Side-chain substitutions in a minibinder against a bacterial DUF4188 protein

The target is a bacterial DUF4188 domain-containing protein.

Target sequence: MATIYPGRQTARMEGSFVVFLIGVRINRLLAIKRWTSVTRSMGPMLRELYAQPDLGFLHAETSLAWRGVTMIQYWRSFEHLHAYAHARDKAHLPAWAAFNRNVGSDGSVGIWHETYAVNPGQFETVYANMPRWGLAAAGEQVPATGKRNDAKSRMAAPLD

Starting binder sequence: MSEKSRFLVESIMRLLREEYKSPDPNDPDDMIVTALLESDMREAKRLYASGTDAQVEEFLDPS

The predicted pose of the binder on its target:
């Protein structure tokens, strides 16, 4: 059972970070072996990332979407993410590299990713009656009170 | 729903059941693929019960 934090919480992050969205879409359902093989690689990849904090991985949230899977990953920097994606000495390929290998010519599996570099002053978050989730799990969770009581104040990146 | 669409949905449910046997639902490494297979099976069952030919076509090959 996840611990639920009553009331409003917000994420506190020191410095810049990266949000990396990556996903798989089942374009042709009958290509079962193809899309399951891509999806099956995601679990071991996450285990590796959580086991090696020096890679710069902070946290991930995984969700089923209609016809596929979407994962939100939080990274210390674009450089860390890029180095992981191109590393040849890891136990398995990153999920998006596996997508390239399996997307091929027939279009049965779709893959996508979006990468956003975020600086102080460019984000705000709120979580009400939630477990630590998303950016609050990647960084620090603090109460959304005082100088963090509304979205505009949170966006201003309070120093305390 | 047409006999062709019904046959196609039945076929995909059969294939999903066979593929479902591969992952270990108690293994955390297989949690994502298992959940995806279960989600697809739920939708296939819904379409078999009350789907239209157009919904079946979209389910099997939306592009």
């Amino acid at each position: 059972m996840a611990t639920i934090y009553p009331g409003r919480q917000t994420a506190r992050m020191e410095g810049s970070f990266v949000v990396f969205l990556i996903g798989v879409r089942i374009n042709r359902l009958l290509a079962i072996k193809r899309w399951t093989s891509v999806t099956r690689s995601m679990g071991p990849m996450l285990r590796e990332l959580y086991a090696q904090p020096d890679l710069g991985f902070l946290h991930a949230e995984t969700s089923l979407a209609w016809r596929g899977v979407t994962m939100i990953q939080y990274w210390r920097s674009f450089e860390h993410l890029h180095a992981y994606a191109h590393a040849r000495d890891k136990a398995h390929l990153p999920a998006w590299a596996a997508f390239n290998r399996n997307v091929g010519s027939d279009g049965s599996v779709g893959i996508w990713h979006e990468t956003y570099a975020v600086n102080p002053g460019q984000f705000e978050t709120v979580y009400a009656n939630m477990p630590r989730w998303g950016l609050a799990a990647a960084g620090e969770q603090v109460p959304a009170t005082g100088k963090r009581n509304d979205a505009k104040s949170r966006m201003a990146a309070p120093l305390d | 729903m047409s006999e062709k669409s019904r046959f196609l949905v039945e076929s995909i449910m059969r294939l999903l059941r066979e593929e479902y046997k591969s992952p270990d639902p108690n293994d955390p490494d297989d949690m994502i693929v298992t959940a995806l297979l279960e989600s697809d099976m739920r939708e296939a069952k819904r379409l078999y019960a009350s789907g239209t030919d157009a919904q079946v076509e979209e389910f099997l090959d939306p592009s």

All structures and binding effects described here are predictions, which only experiments could confirm.

The first mutant carries I12L in the binder's first helix, where Ile12 touches the target's Leu29, Leu30 and Ile32. It comes out level with the starting sequence in the prediction, so that sequence remains the working design. Leu12 reaches only target Leu30, and a backbone hydrogen bond between binder Leu60 and target Leu29 is lost. The position seems to tolerate a change of aliphatic shape.

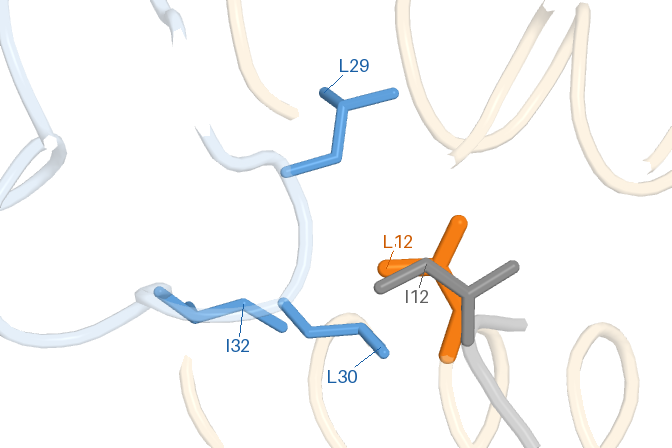
I12L beside target Leu29, Leu30 and Ile32, with the old side chain in gray, the new one in orange and target residues in blue. Dashes in these pictures mark polar contacts in a single prediction; the text counts only contacts that most of the models share.

L36W alters the second helix, where Leu36 sits among the target's Ile26, Trp35, Thr39, Leu64, Gly68 and Val69. The prediction puts this mutant far behind. No reliable bound arrangement emerges, plausibly because an indole ring is too large for this mostly nonpolar pocket.

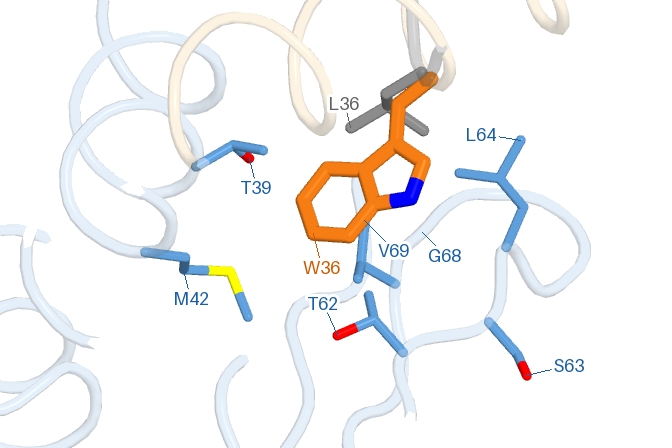
L36W laid onto the working design's pose, with target residues including Thr39, Met42, Leu64 and Val69.

Next door, A35W replaces an alanine that rests against target Leu64. The mutant comes out far behind, and its position on the target is uncertain. The helix probably lies close to the target here, leaving room for a methyl group but not for tryptophan.

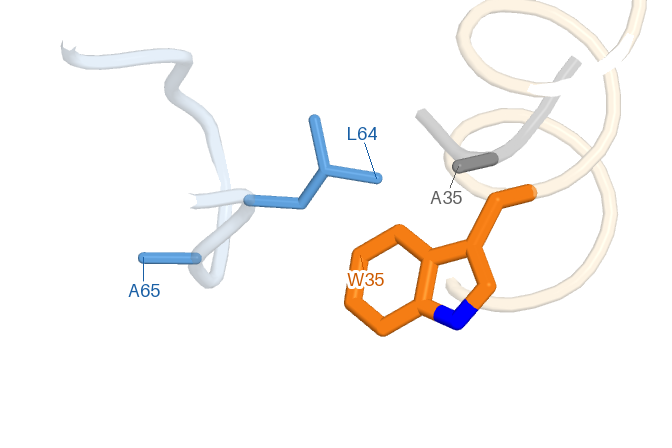
A35W with target Leu64 and Ala65.

L36R puts a long, charged side chain in place of the leucine that contacts target Ile26, Trp35, Val69 and their neighbors. In the prediction it falls far behind the working design. There is no dependable model of its contacts, but burying a charge among nonpolar groups is expected to be costly.

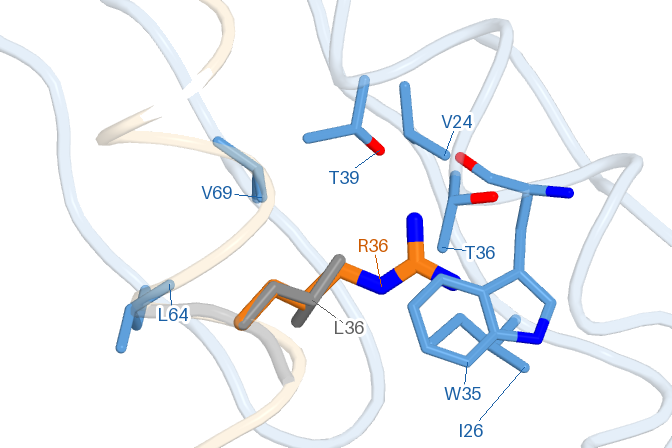
L36R laid onto the working design's pose, near target Ile26, Trp35, Thr39 and Leu64.

With L36F, the same leucine, lying between target Trp35 and Leu64, becomes an aromatic residue. This mutant comes out far behind and cannot be placed with confidence. Hydrophobicity alone is apparently insufficient, and a flat, rigid ring may fit poorly where leucine's forked tip sits.

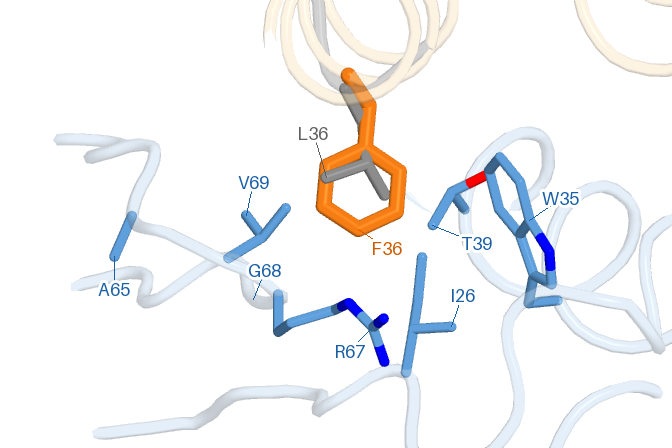
L36F among target Ile26, Trp35, Thr39 and Val69.

L36G removes altogether the side chain that reaches target Ile26, Trp35 and the rest of the pocket. The result is far behind in the prediction, with no well-defined complex. Glycine would leave the pocket empty, and its flexibility may also destabilize the helix. Leu36 stays.

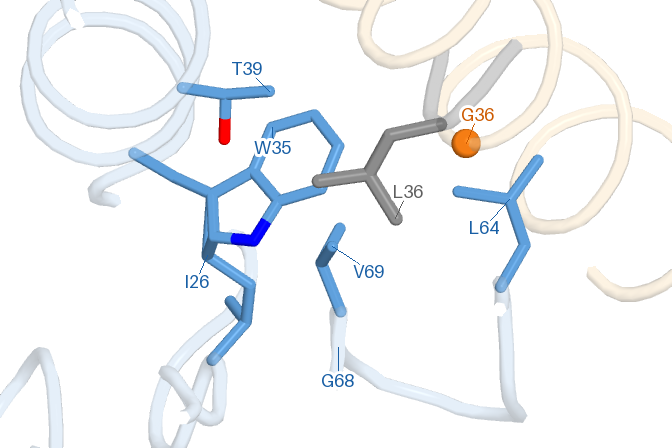
L36G with target Ile26, Trp35, Thr39, Leu64, Gly68 and Val69.

In the third helix, L60A shortens a leucine that lies against target Leu29 and shares a backbone hydrogen bond with it. The mutant comes out behind, and its binding mode is unclear. Alanine has the same backbone groups, so the likelier loss is nonpolar contact that helps hold this segment in place.

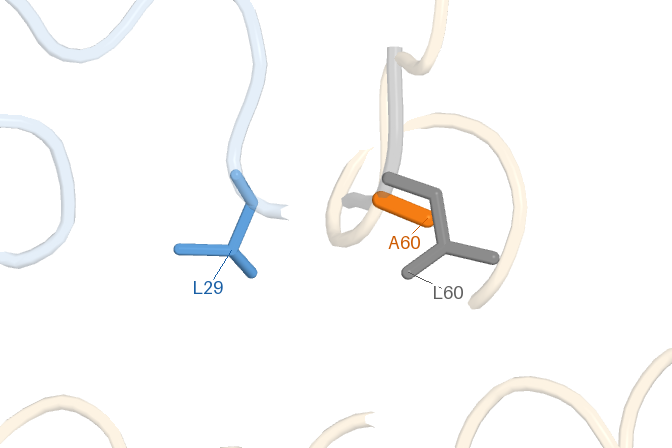
L60A next to target Leu29.

L16I moves the branch point of a first-helix side chain that touches the target's Ile32 and Trp35. The prediction is essentially unchanged, and the substitution is not kept. Ile16 retains the contact with target Ile32 but not Trp35, which suggests that reaching the tryptophan from here is dispensable.

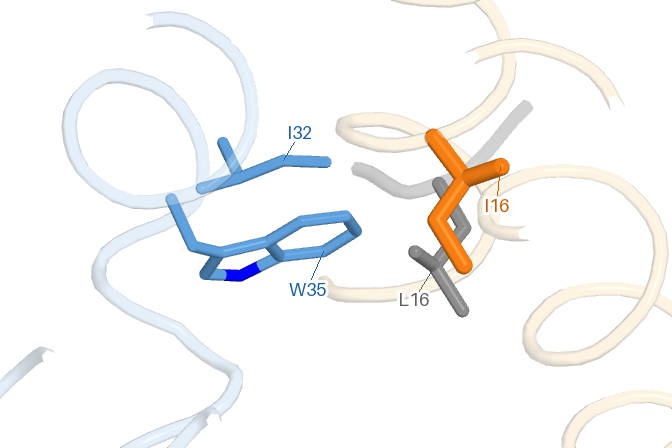
L16I with target Ile32 and Trp35.

D61N neutralizes an aspartate in the binder's C-terminal loop that only grazes target Asn27 and Arg28. This mutant comes out far ahead in the prediction and becomes the working design. Asn61 brushes the same residues just as lightly, so the contacts do not explain the gain. A neutral amide might suit the local backbone better, or cost less to shield from water.

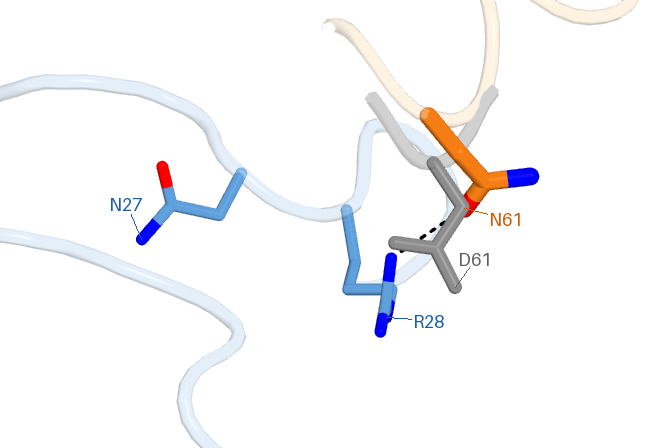
D61N near target Asn27 and Arg28.

On the Asn61 background, S22W enlarges a serine at the end of the first helix that scarcely reaches target Arg40. It comes out behind. Trp22 does lie against Arg40, but binder Glu58 loses contact with target Trp66. The bulky ring may shift the binder enough to outweigh the added contact.

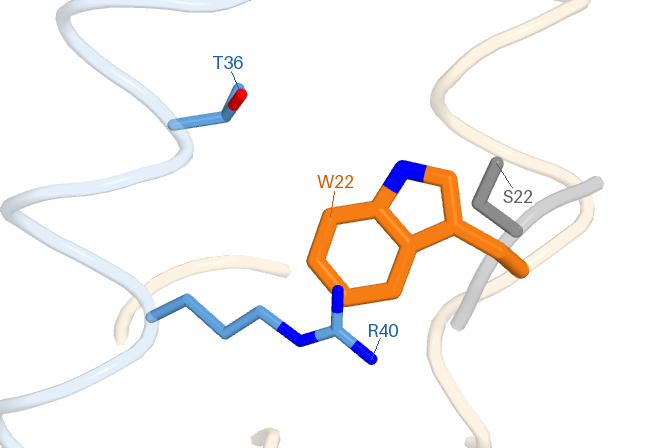
S22W with target Thr36 and Arg40.

L37S places a small polar residue in the second helix, where Leu37 meets target Trp35 and Thr36. The prediction leaves this mutant far behind, without a trustworthy bound structure. Serine probably cannot cover the nonpolar surface beside the pocket occupied by binder Leu36.

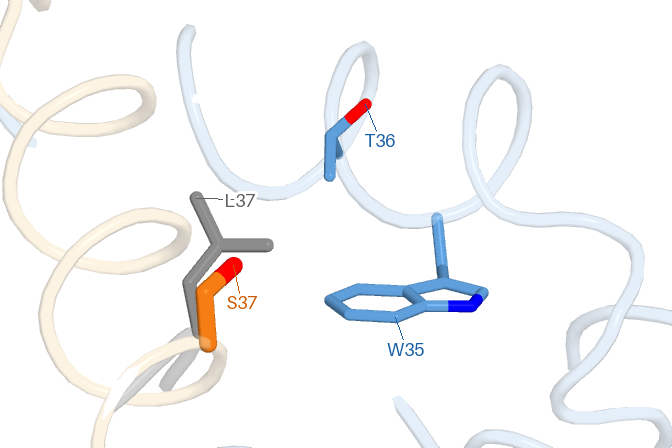
L37S laid onto the working design's pose, beside target Trp35 and Thr36.

E19Y replaces a first-helix glutamate that touches target Ile32 and forms a salt bridge with target Lys33. The mutant comes out far behind, and its contacts cannot be assigned reliably. Tyrosine lacks the negative charge, so loss of the ion pair is a reasonable explanation, although its bulk may contribute.

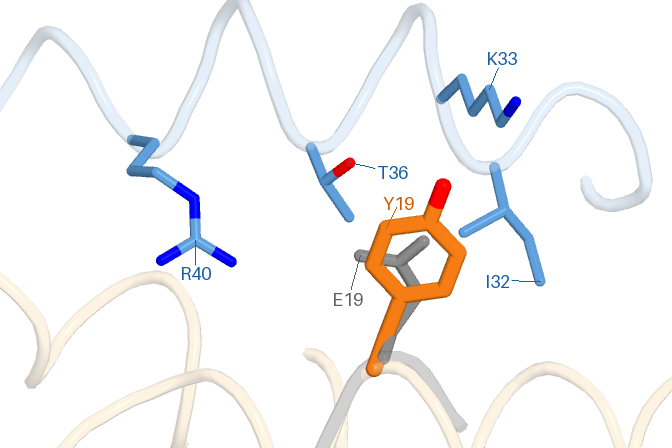
E19Y with target Ile32, Lys33, Thr36 and Arg40.

L16I is now made in the design carrying Asn61, where Leu16 still contacts the target's Ile32 and Trp35. It comes out ahead in the prediction and joins D61N in the working design. As before, Ile16 touches only target Ile32, while binder Glu58 and Pro62 lose contact with target Trp66, so the contacts offer no clear reason. A substitution that makes no difference in one background can evidently help in another.

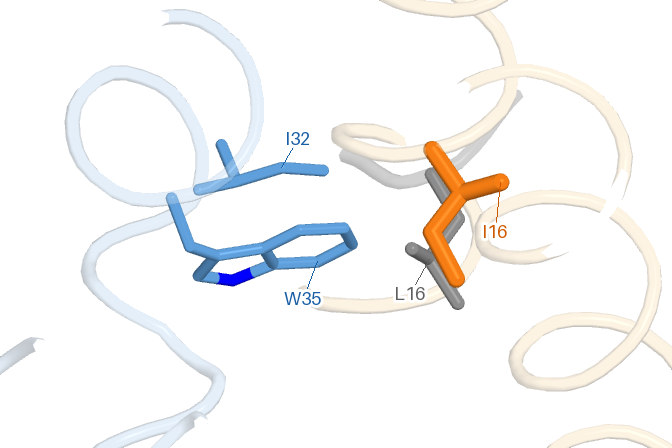
L16I in the Asn61 design, with target Ile32 and Trp35.

L36V trims one carbon from the leucine that, in this working design, touches target Trp35, Thr39, Leu64 and Val69. The mutant ends up far behind. Val36 reaches only Trp35, and new contacts elsewhere, including a salt bridge from binder Asp27 to target Arg47, do not compensate. Since larger, smaller and charged replacements all trail, the pocket appears to select for leucine's length and shape as well as its nonpolar character.

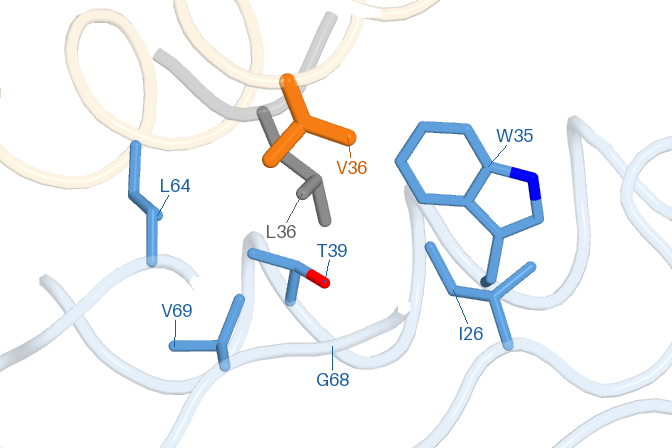
L36V among target Ile26, Trp35, Thr39, Leu64, Gly68 and Val69.

P23Y changes a proline in the loop after the first helix, which has no consistent contact with the target. The prediction puts the mutant ahead, and Tyr23 is carried forward with Ile16 and Asn61. The tyrosine hydrogen-bonds to target Thr36 and lies against both Thr36 and Arg40. That arginine also exchanges a salt bridge with binder Glu19 for one with binder Asp30. The gain probably comes from extending the interface with a residue that offers both a ring and a polar group.

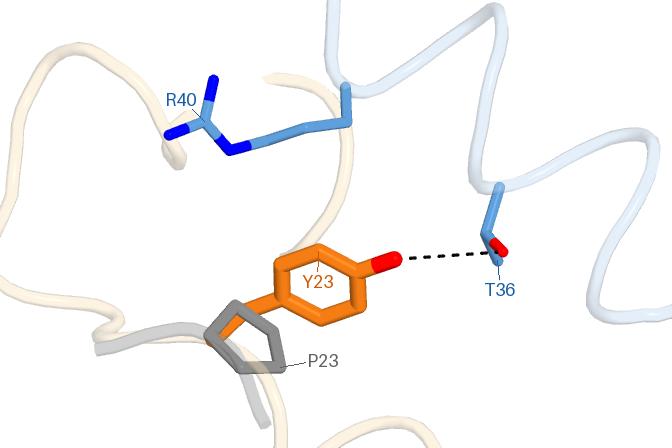
P23Y with target Thr36 and Arg40.

Near the start of the second helix, D29Y replaces an aspartate that touches target Pro44 and pairs with the charge of target Arg47. This mutant comes out far behind. Tyr29 rests on Arg47 without the salt bridge or the Pro44 contact, and binder Tyr23 loses its hydrogen bond to target Thr36. Binder Asp27 picks up a salt bridge to Arg47, but this apparently cannot stand in for a compact acidic residue at position 29.

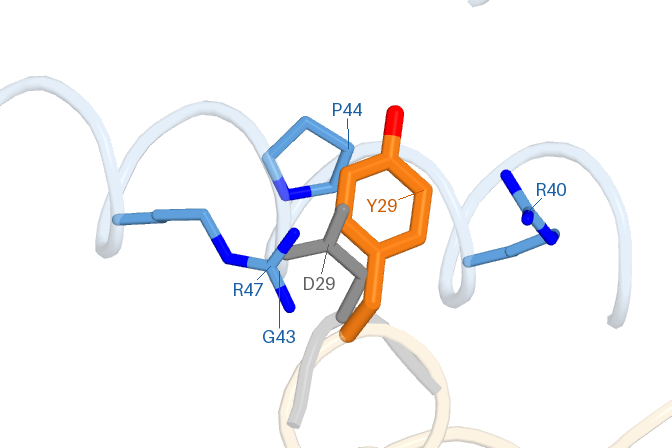
D29Y with target Arg40, Gly43, Pro44 and Arg47.

F59M puts a flexible chain in place of the third-helix ring that contacts target Leu29 and Trp66. In the prediction it comes out behind. Met59 keeps both partners and adds a backbone hydrogen bond to target Arg67, but the backbone bond between binder Leu60 and target Leu29 disappears. Binder Ile12 and Leu37 also lose their respective contacts with target Leu30 and Ile32, so the ring may help seat the surrounding interface.

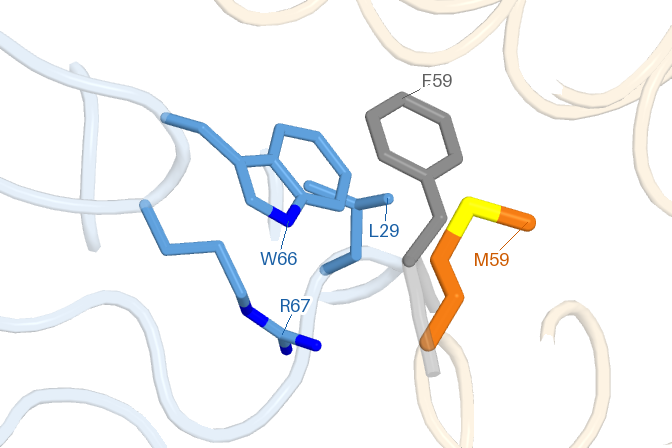
F59M with target Leu29, Trp66 and Arg67.

D30W replaces the second-helix aspartate that forms a salt bridge with target Arg40. The mutant comes out about even, and the working design keeps Asp30. Trp30 lies against target Arg40 and Pro44, while the salt bridge and the hydrogen bond from binder Tyr23 to target Thr36 are lost. Added surface contact seems roughly to balance the missing polar interactions.

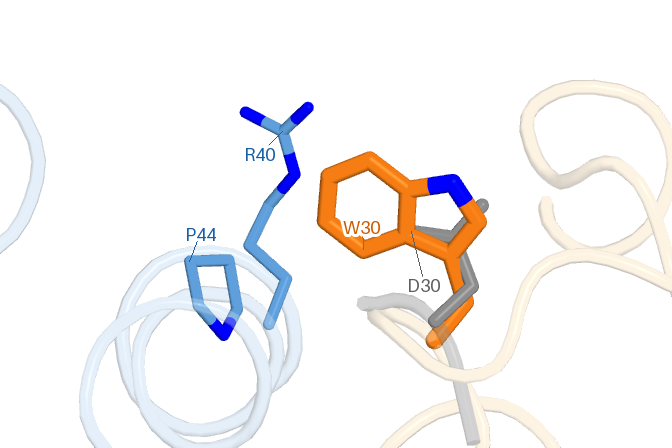
D30W beside target Arg40 and Pro44.

F59I introduces a beta-branched side chain where Phe59 meets target Leu29 and Trp66. It falls far behind in the prediction. Ile59 touches both residues, yet, as with methionine, binder Leu60 loses its backbone bond to target Leu29 and binder Leu37 parts from target Ile32. Binder Pro62 also leaves target Arg67. Both results suggest that the ring supports nearby contacts, and branching close to the helix backbone may add a further penalty.

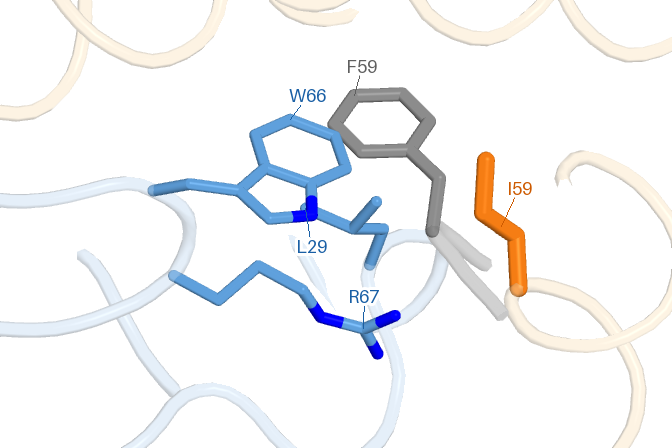
F59I with the old binder laid onto the new pose, near target Leu29, Trp66 and Arg67.

The best design overall combines L16I, P23Y and D61N. It comes out far ahead of the starting sequence in the prediction, and its interface is modelled with confidence.

Final binder sequence: MSEKSRFLVESIMRLIREEYKSYDPNDPDDMIVTALLESDMREAKRLYASGTDAQVEEFLNPS

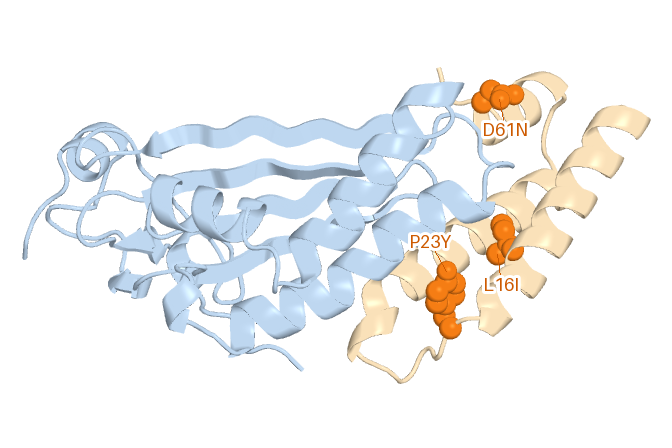
The final complex, with the target in pale blue, the binder in pale orange and the side chains changed by L16I, P23Y and D61N as orange spheres.

The predictions favor a binder whose second helix presents a closely fitted nonpolar face. Leu36 occupies the pocket lined by target Ile26, Trp35, Thr39 and Val69, Leu37 covers target Trp35 and Thr36, and a small Ala35 meets target Leu64. Binder Ile32 and Val33 extend this face, although neither is varied here. In the third helix, an aromatic Phe59 against target Leu29 and Trp66 is preferred, together with a full-sized Leu60.

Around this core, the predictions favor acidic residues at binder positions 19 and 29, facing target Lys33 and Arg47, and a tyrosine at 23 that reaches target Thr36 and Arg40. They also prefer asparagine to aspartate at binder position 61 and, in that background, isoleucine at 16, for reasons the contacts leave open. Leucine at 12 and tryptophan at 30 are tolerated without benefit. The changes to avoid in the binder are resizing or charging Leu36, placing tryptophan at 22 or 35, shrinking Leu37 or Leu60, removing the ring at 59, and trading Glu19 or Asp29 for tyrosine.